User: How does a small protein grip a site that combines an exposed strand edge, whose backbone needs hydrogen-bond partners, with a greasy helix face bordered by charges? The target is a two-component transcriptional regulator of the LytTR family, and the design is a 73-residue minibinder.

Target sequence: MNTPTVKAVTVGVVDDNPRDRQRIIDMLHHYQTEHPTQFTIREFEDGAALLDNYQPDYDVLFLDIQMDGIDGMRAAASIRKVDSSVILIFVTKTAQYATSGYAVQAQGYLLKPVSDFAFDTELTRSLKQLKRLERDSILVGSATAPRRVDVADILYIESRRHRLTVHTVDDAISFNGTLKDYEELLTDHSFYRSNSGYLVSLRHVIAVDKEDCIMSNGAPLKISRSRKKGLFEGLTHYLGGKVG

Starting binder: QRRIRFDLDSEDIIEHVEMFLEDFDAESAMRFIRLVLGDLGPDEEFYRAIRDALRRGDREEVLRLVREFLDSR

In silico complex, binder last:
Amino acid sequence: MNTPTVKAVTVGVVDDNPRDRQRIIDMLHHYQTEHPTQFTIREFEDGAALLDNYQPDYDVLFLDIQMDGIDGMRAAASIRKVDSSVILIFVTKTAQYATSGYAVQAQGYLLKPVSDFAFDTELTRSLKQLKRLERDSILVGSATAPRRVDVADILYIESRRHRLTVHTVDDAISFNGTLKDYEELLTDHSFYRSNSGYLVSLRHVIAVDKEDCIMSNGAPLKISRSRKKGLFEGLTHYLGGKVG
Amino acid sequence: QRRIRFDLDSEDIIEHVEMFLEDFDAESAMRFIRLVLGDLGPDEEFYRAIRDALRRGDREEVLRLVREFLDSR
Repeated sequence: MNTPTVKAVTVGVVDDNPRDRQRIIDMLHHYQTEHPTQFTIREFEDGAALLDNYQPDYDVLFLDIQMDGIDGMRAAASIRKVDSSVILIFVTKTAQYATSGYAVQAQGYLLKPVSDFAFDTELTRSLKQLKRLERDSILVGSATAPRRVDVADILYIESRRHRLTVHTVDDAISFNGTLKDYEELLTDHSFYRSNSGYLVSLRHVIAVDKEDCIMSNGAPLKISRSRKKGLFEGLTHYLGGKVG
Repeated sequence: QRRIRFDLDSEDIIEHVEMFLEDFDAESAMRFIRLVLGDLGPDEEFYRAIRDALRRGDREEVLRLVREFLDSR
């Protein structure tokens, strides 16, 4: 059985007050009990510790603004020199720093003492932003000339004999390969094998008639009779998994 | 919300509703019914009747309601 894995969200918590730091950690753990989200949490007692050998490995950083040494605003500025995508949430005792956060593209701020409601609201909004910024990609093409393609941009993959064509929103990439390998690779990305010759992205289906599914580029792709039930099941799951 | 256009005849719709009902998955059946019939404009009274029949496990009533709606167009 392939156990579905929720990608862990890597979170850094930076605060020189250990009680305040633990408060954030406790709220993160509580969030996990109420939501299908997993965190990998790393703690830092100051900005210098965070910046020491910093790698852009974090999805979200909670930064205290007022720390001894390097304050949170300076730490954020240093991070933005090498990491433009990490979500920054400031934790502060006063609202007077709120406008300074725009200079470092902070997602938001939390006023101490941090309430459960404020934390949940801000974290939920940040995780939605992270999902929009996250782009899964795969390598397509020959081993000697691979091309990285965002999964969200793949409309469908077509197979003829031993040639694959990956149709993207912009162009098409052809190479030797098997559709089965890509079906396995894309198992968790809402693709469905609608035909022995097609692997379609359910995200990009715009119409279904008796014989074809119509892709967002207008391509009509014949649905195998035996695969039609699975296509409808895939579409209802993909669309019904959203809260309207 | 993203919409998918379904150009299916009445018999195809009935067949697929029946398929979903065989597994006794009322939630999936309801989602499919809203998905394929949405553009045809059933009212909320229709959907309420479908939901009530699904809660009772009354497959024949679900199929009857869907067929009656399709025939009345």

Expert: Every structure and binding verdict here is computed, not measured. The binder pairs its short strand with target I206 and V208, while its nonpolar side chains gather around target F232, L235 and L239. Throughout, residues numbered above 200 are the target's and the rest are the binder's.

User: The first round is D12→E, in helix 1, where the aspartate only grazes K210. Is binding lower or higher afterward?

Expert: Neither; predicted binding is essentially the same. The longer glutamate rests against K210, but that contact seems to add little. D12 stays.

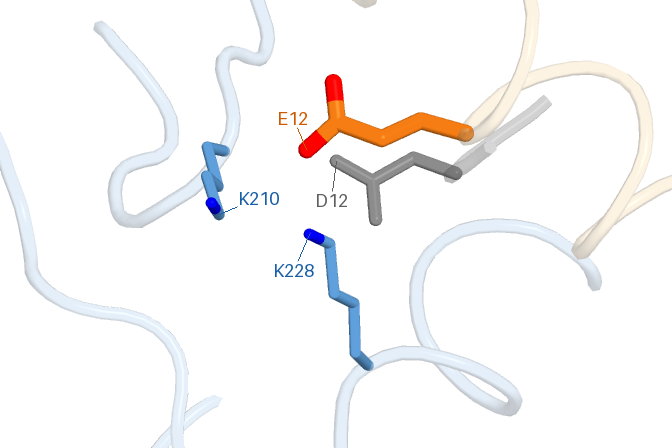
D12→E is shown near K210 and K228, with the old side chain gray, the new one orange and target residues blue. The close-ups each come from a single predicted structure, whose polar contacts are dashed; only those that persist from model to model count as bonds in the text.

User: F20, in helix 1, lies against F232 and E233. If I introduce F20→G, does binding go down?

Expert: Yes, it is predicted to drop, and the binder has no reliable placement. Glycine removes the ring and tends to loosen helices, and either effect could contribute.

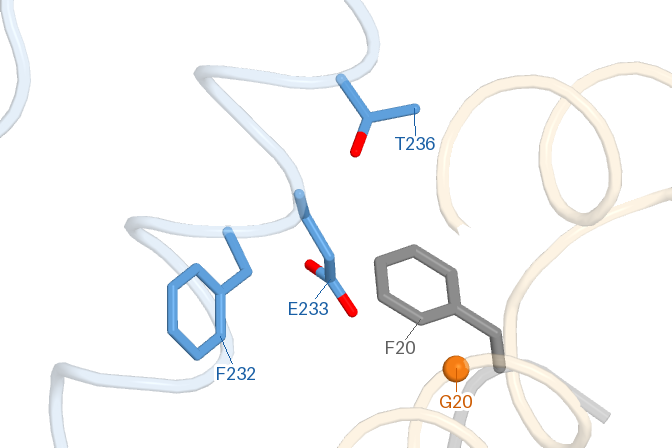
F20→G is shown with target F232, E233 and T236.

User: F6 on the strand touches V208 and F232, while H16 in helix 1 touches K228 and F232. Which binds more strongly, F6→S + H16→F or the running best?

Expert: The running best, by a wide predicted margin. The variant's position is uncertain. Serine plausibly leaves a nonpolar patch uncovered, but this round cannot separate the two replacements.

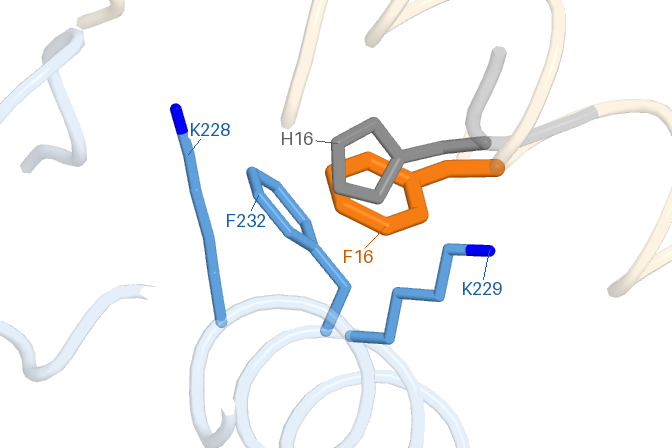
H16→F is shown with target K228, K229 and F232.

User: Loop residue I4 nestles among V205, I206, A207, L235 and L239. Does I4→Y gain or lose affinity?

Expert: It loses a great deal of predicted affinity, and no trustworthy bound arrangement emerges. The hollow that fits isoleucine is probably too tight for a long, polar-tipped ring.

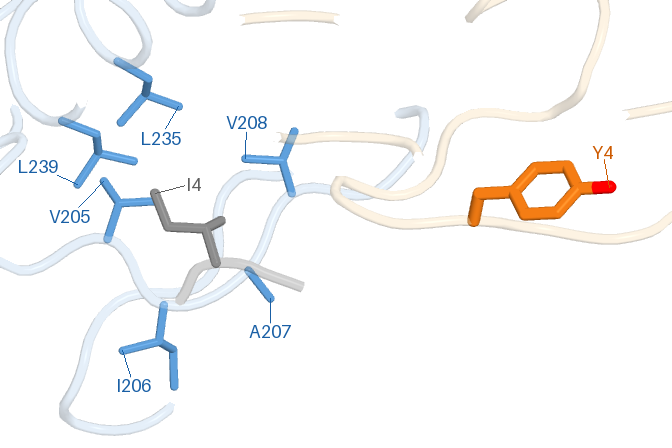
The I4→Y variant is laid onto the earlier design's pose, beside target V205, I206, A207, V208, L235 and L239.

User: Back to the ring that meets F232 and E233: is binding lower or higher after F20→P?

Expert: Lower, in the prediction, with no dependable docking. Proline cannot supply the ring's broad nonpolar face, and it may also distort helix 1.

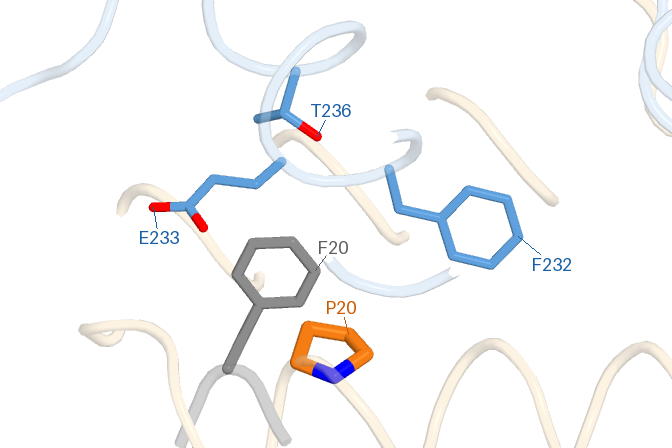
F20→P is shown with target F232, E233 and T236.

User: M30, in helix 2, makes no lasting contact with the target. If I introduce M30→Y, does binding go down?

Expert: No, predicted binding goes up, and M30→Y joins the running best. Tyrosine makes no lasting contact either, so the interface does not explain the gain. It might steady the binder's own fold.

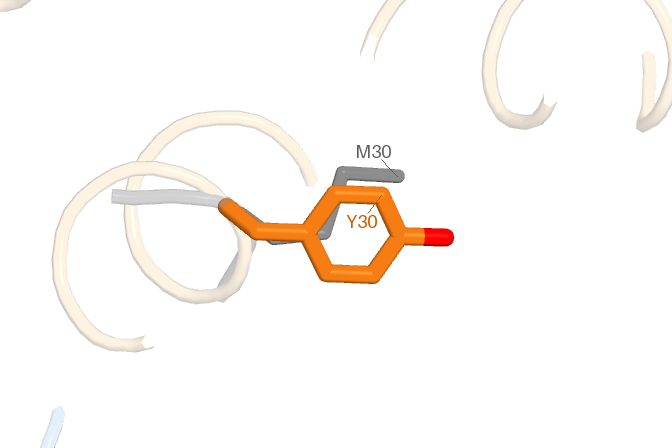
M30→Y is shown, with no target residue close enough to draw.

User: Loop residue R2 hydrogen-bonds to the backbone of L202, R203 and V205 and leans on L239. Rank R2→N against the running best.

Expert: They look equivalent in the prediction, so R2 stays. Asparagine gives up those contacts, and I4 loses touch with I206. The arginine's bonds may be worth little because water competes for them near a flexible chain end.

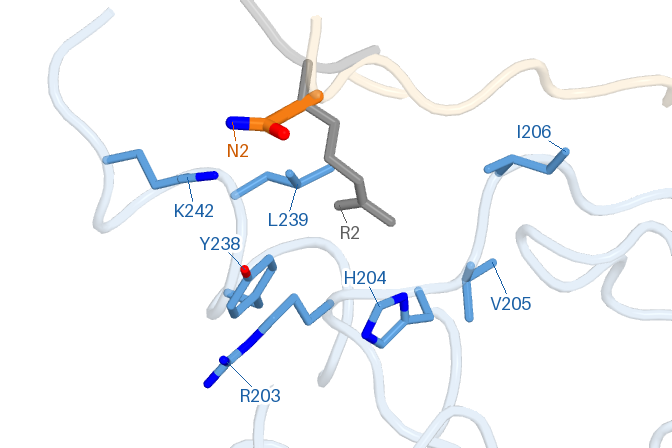
R2→N is shown with target residues including R203, V205, I206 and L239.

User: L21, in helix 1, has no regular partner on the target. Tell me whether L21→F gains or loses affinity.

Expert: It loses predicted affinity. The phenylalanine also stays off the target, but R31 picks up G241 and L35 leaves L239. The larger side chain may shift how the binder's helices sit together.

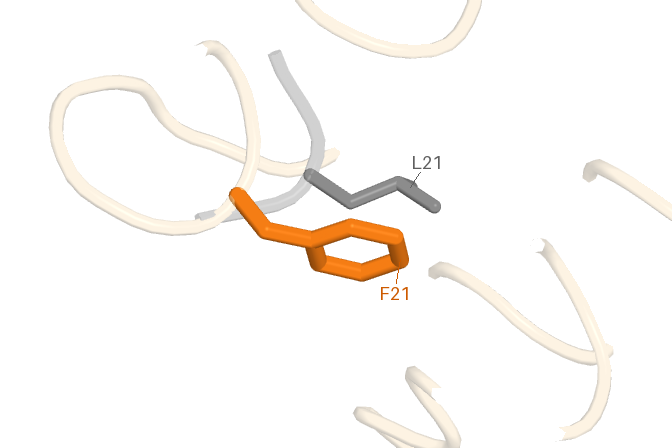
L21→F is shown, with no target residue within drawing range.

User: D7 pairs its backbone with V208 and touches D209, and L35 in helix 2 rests on L235 and L239. Is binding lower or higher after D7→Y + L35→R?

Expert: Far lower, as computed, and the bound geometry is unresolved. Putting a charge against two leucines is a plausible cost, though the tyrosine could also be responsible.

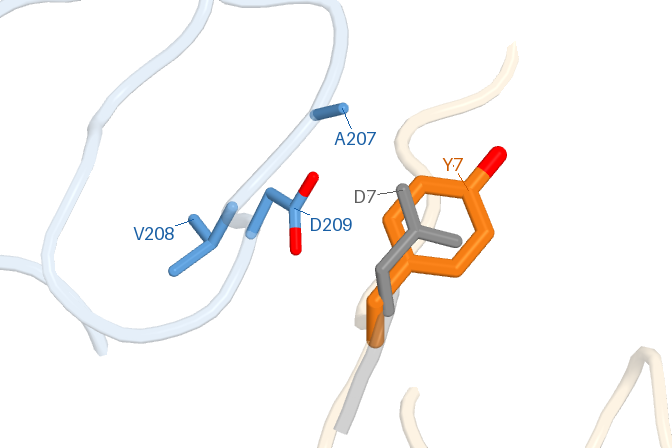
D7→Y is shown with target A207, V208 and D209.

User: L40, in helix 2, does not consistently reach the target. So if I introduce L40→Y, does binding go down?

Expert: Yes, modelled binding drops. Tyrosine finds no steady partner on the target, and L35 loses its contact with L235. That suggests an indirect effect on the seating of helix 2.

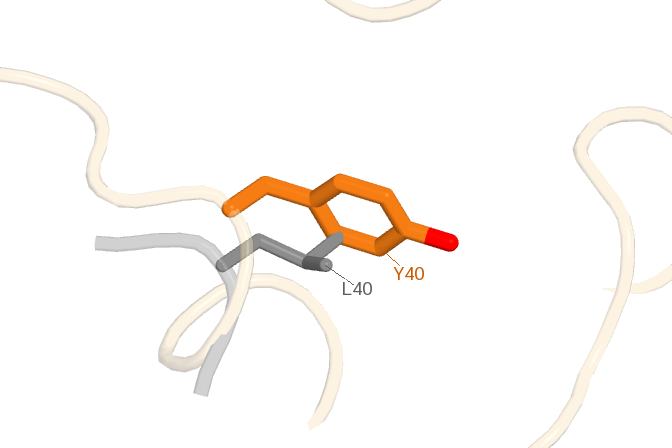
L40→Y is shown, with no target residue near enough to include.

User: R2 still holds the backbone of L202, R203 and V205, and M19 in helix 1 lies against K229. How does R2→N + M19→I rank against the running best?

Expert: The variant appears stronger in the prediction, and both replacements carry forward. N2 lets go of the target while I19 keeps K229; I4 leaves I206, and a salt bridge from D12 to K210 disappears. Since R2→N alone is neutral, M19→I is the likely source. The contacts do not show why, although a less flexible side chain may cost less to hold in place.

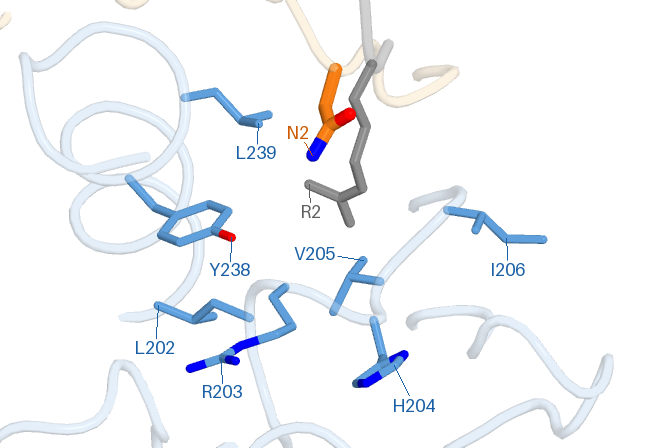
R2→N is shown with target residues including L202, R203, V205 and L239.

User: F6 covers V208 and F232, and L35 covers L235 and L239. Does F6→G + L35→Y gain or lose affinity?

Expert: It loses predicted affinity heavily, leaving no convincing placement. Glycine may open a cavity and tyrosine may crowd the leucines, but their shares are unknown.

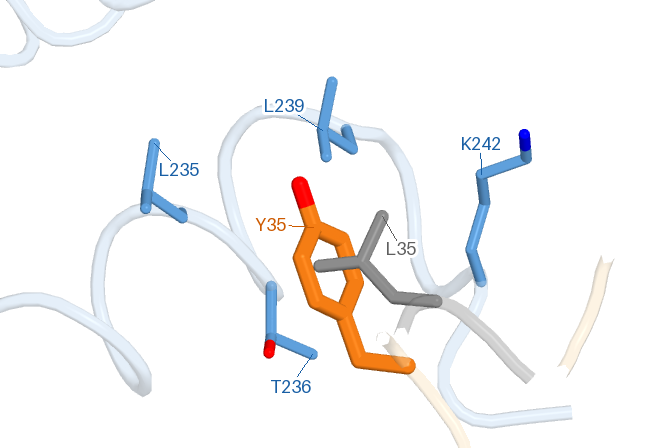
L35→Y is shown with target L235, T236, L239 and K242.

User: H16 sits against K228 and F232. Is binding lower or higher after H16→F alone?

Expert: Much lower, by prediction. Phenylalanine touches the same residues, D12 regains its salt bridge with K210, and R31 leaves G240, which hardly explains so large a loss. Histidine's smaller size or polar nitrogens may suit this spot beside a lysine. The earlier pairing therefore says little about F6→S itself.

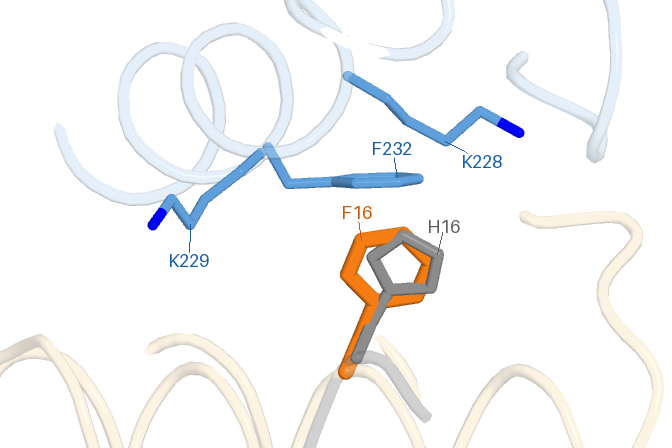
H16→F is shown beside target K228, K229 and F232.

User: D7 pairs with V208 and sits against D209. If I introduce D7→N, does binding go down?

Expert: No, it is predicted to rise, and D7→N enters the running best. Asparagine keeps the V208 pairing, adds a backbone bond with K210 and hydrogen-bonds to D209. Elsewhere, L8 moves from D209 to K210, F20 reaches T236, and D12 comes near the similarly charged E211. A neutral amide probably turns repulsion between two aspartates into attraction, letting the strands pair further.

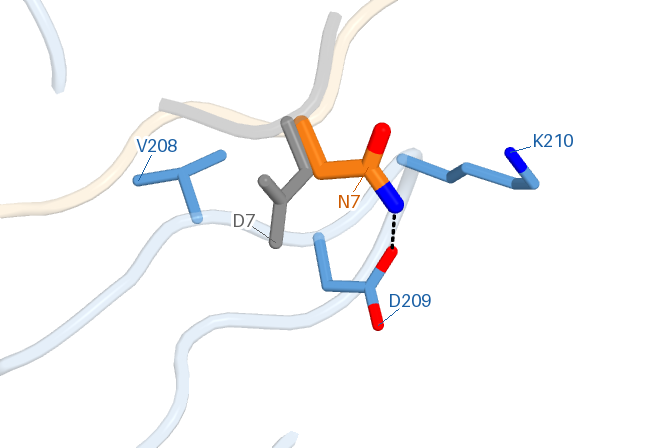
D7→N is shown with target V208, D209 and K210.

User: F20 now touches F232, E233 and T236. Which binds more strongly, F20→Y or the running best?

Expert: The running best is predicted to bind far more strongly. Tyrosine hydrogen-bonds to the backbone of E233 but loses the ring's packing, while L35 gains T236 and D23 leaves K229. Accommodating the hydroxyl apparently displaces the ring, at a cost the new bond cannot repay.

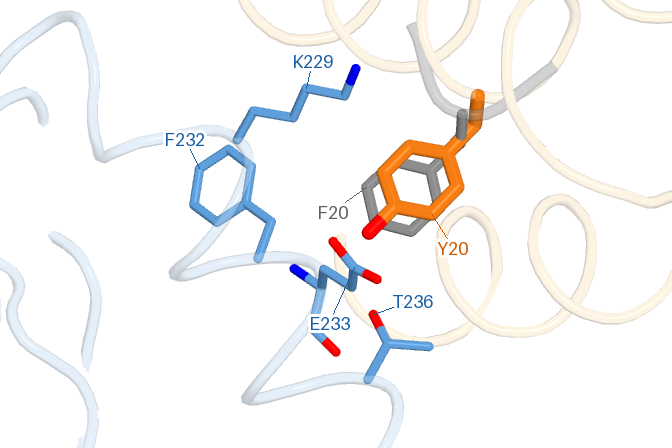
F20→Y is shown with target K229, F232, E233 and T236.

User: For that same ring on F232, E233 and T236, tell me whether F20→N gains or loses affinity.

Expert: Computed affinity falls sharply. Asparagine keeps no stable contact with the target. Together with glycine, proline and tyrosine, it suggests that this position needs a large, wholly nonpolar side chain.

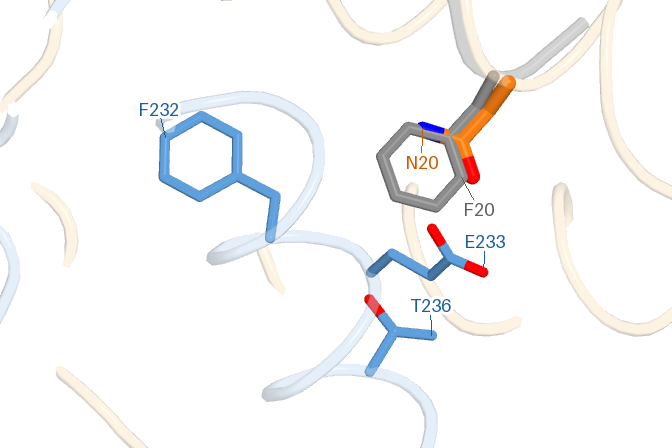
F20→N is shown with target F232, E233 and T236.

User: H16 now rests on F232, and R31 in helix 2 on G240. Is binding lower or higher after H16→F + R31→G?

Expert: Far lower, according to the prediction. F16 touches K228 and F232, while G31 just brushes T236. N7 and L8 both lose K210, and D12 turns from E211 to form a salt bridge with that lysine. H16→F could account for the drop, given its result alone, so the effect of R31→G remains open.

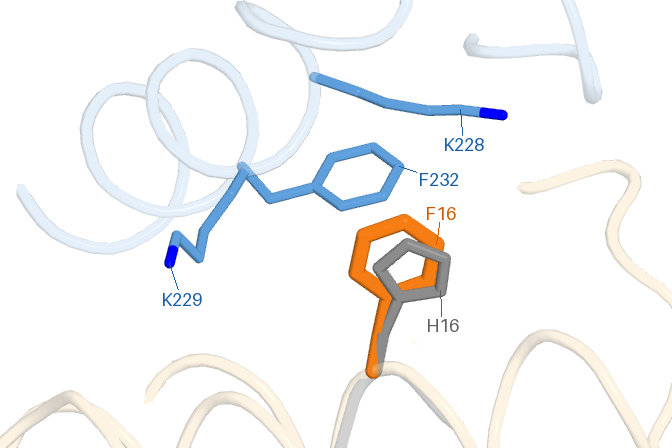
H16→F is shown with the old binder laid onto the new pose, near target K228, K229 and F232.

User: Which design is best overall?

Expert: The one carrying R2→N + D7→N + M19→I + M30→Y. It is predicted to bind far better than the start, and its interface is modelled with confidence.

Final binder: QNRIRFNLDSEDIIEHVEIFLEDFDAESAYRFIRLVLGDLGPDEEFYRAIRDALRRGDREEVLRLVREFLDSR

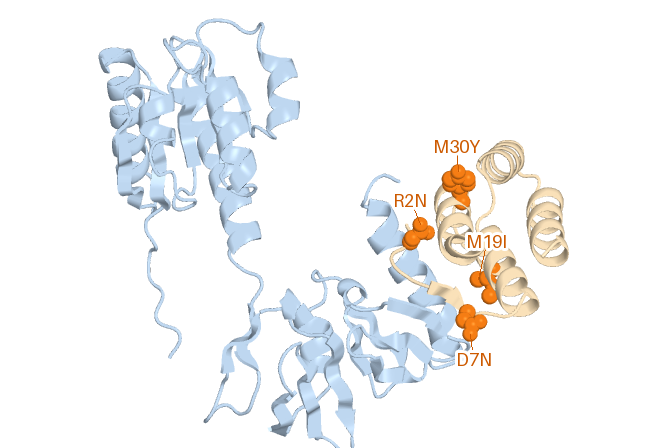
The whole final complex is shown with the target pale blue, the binder pale orange and the side chains that differ from the start as orange spheres.

User: What does this target want from a binder?

Expert: The predictions favor a strand that pairs through R5 and N7 with target I206, V208 and K210, with a neutral amide facing D209. Beside it, they favor closely fitted nonpolar side chains: I4 in the hollow by L235 and L239, and phenylalanine at position 20 against F232. F6 and L35 complete that surface, though they are replaced only alongside other residues. At the rim, histidine is preferred to phenylalanine at position 16, and isoleucine appears to suit position 19 beside K229, which also forms a salt bridge with D23. Away from the interface, tyrosine is favored at position 30.

The predictions argue against tyrosine at position 4, against shrinking F20 or making it polar, and against swapping L21 or L40 for the aromatic residues tried. Hydrogen bonds alone are a poor guide: those of R2 are dispensable, and the one Y20 gains comes with much weaker predicted binding.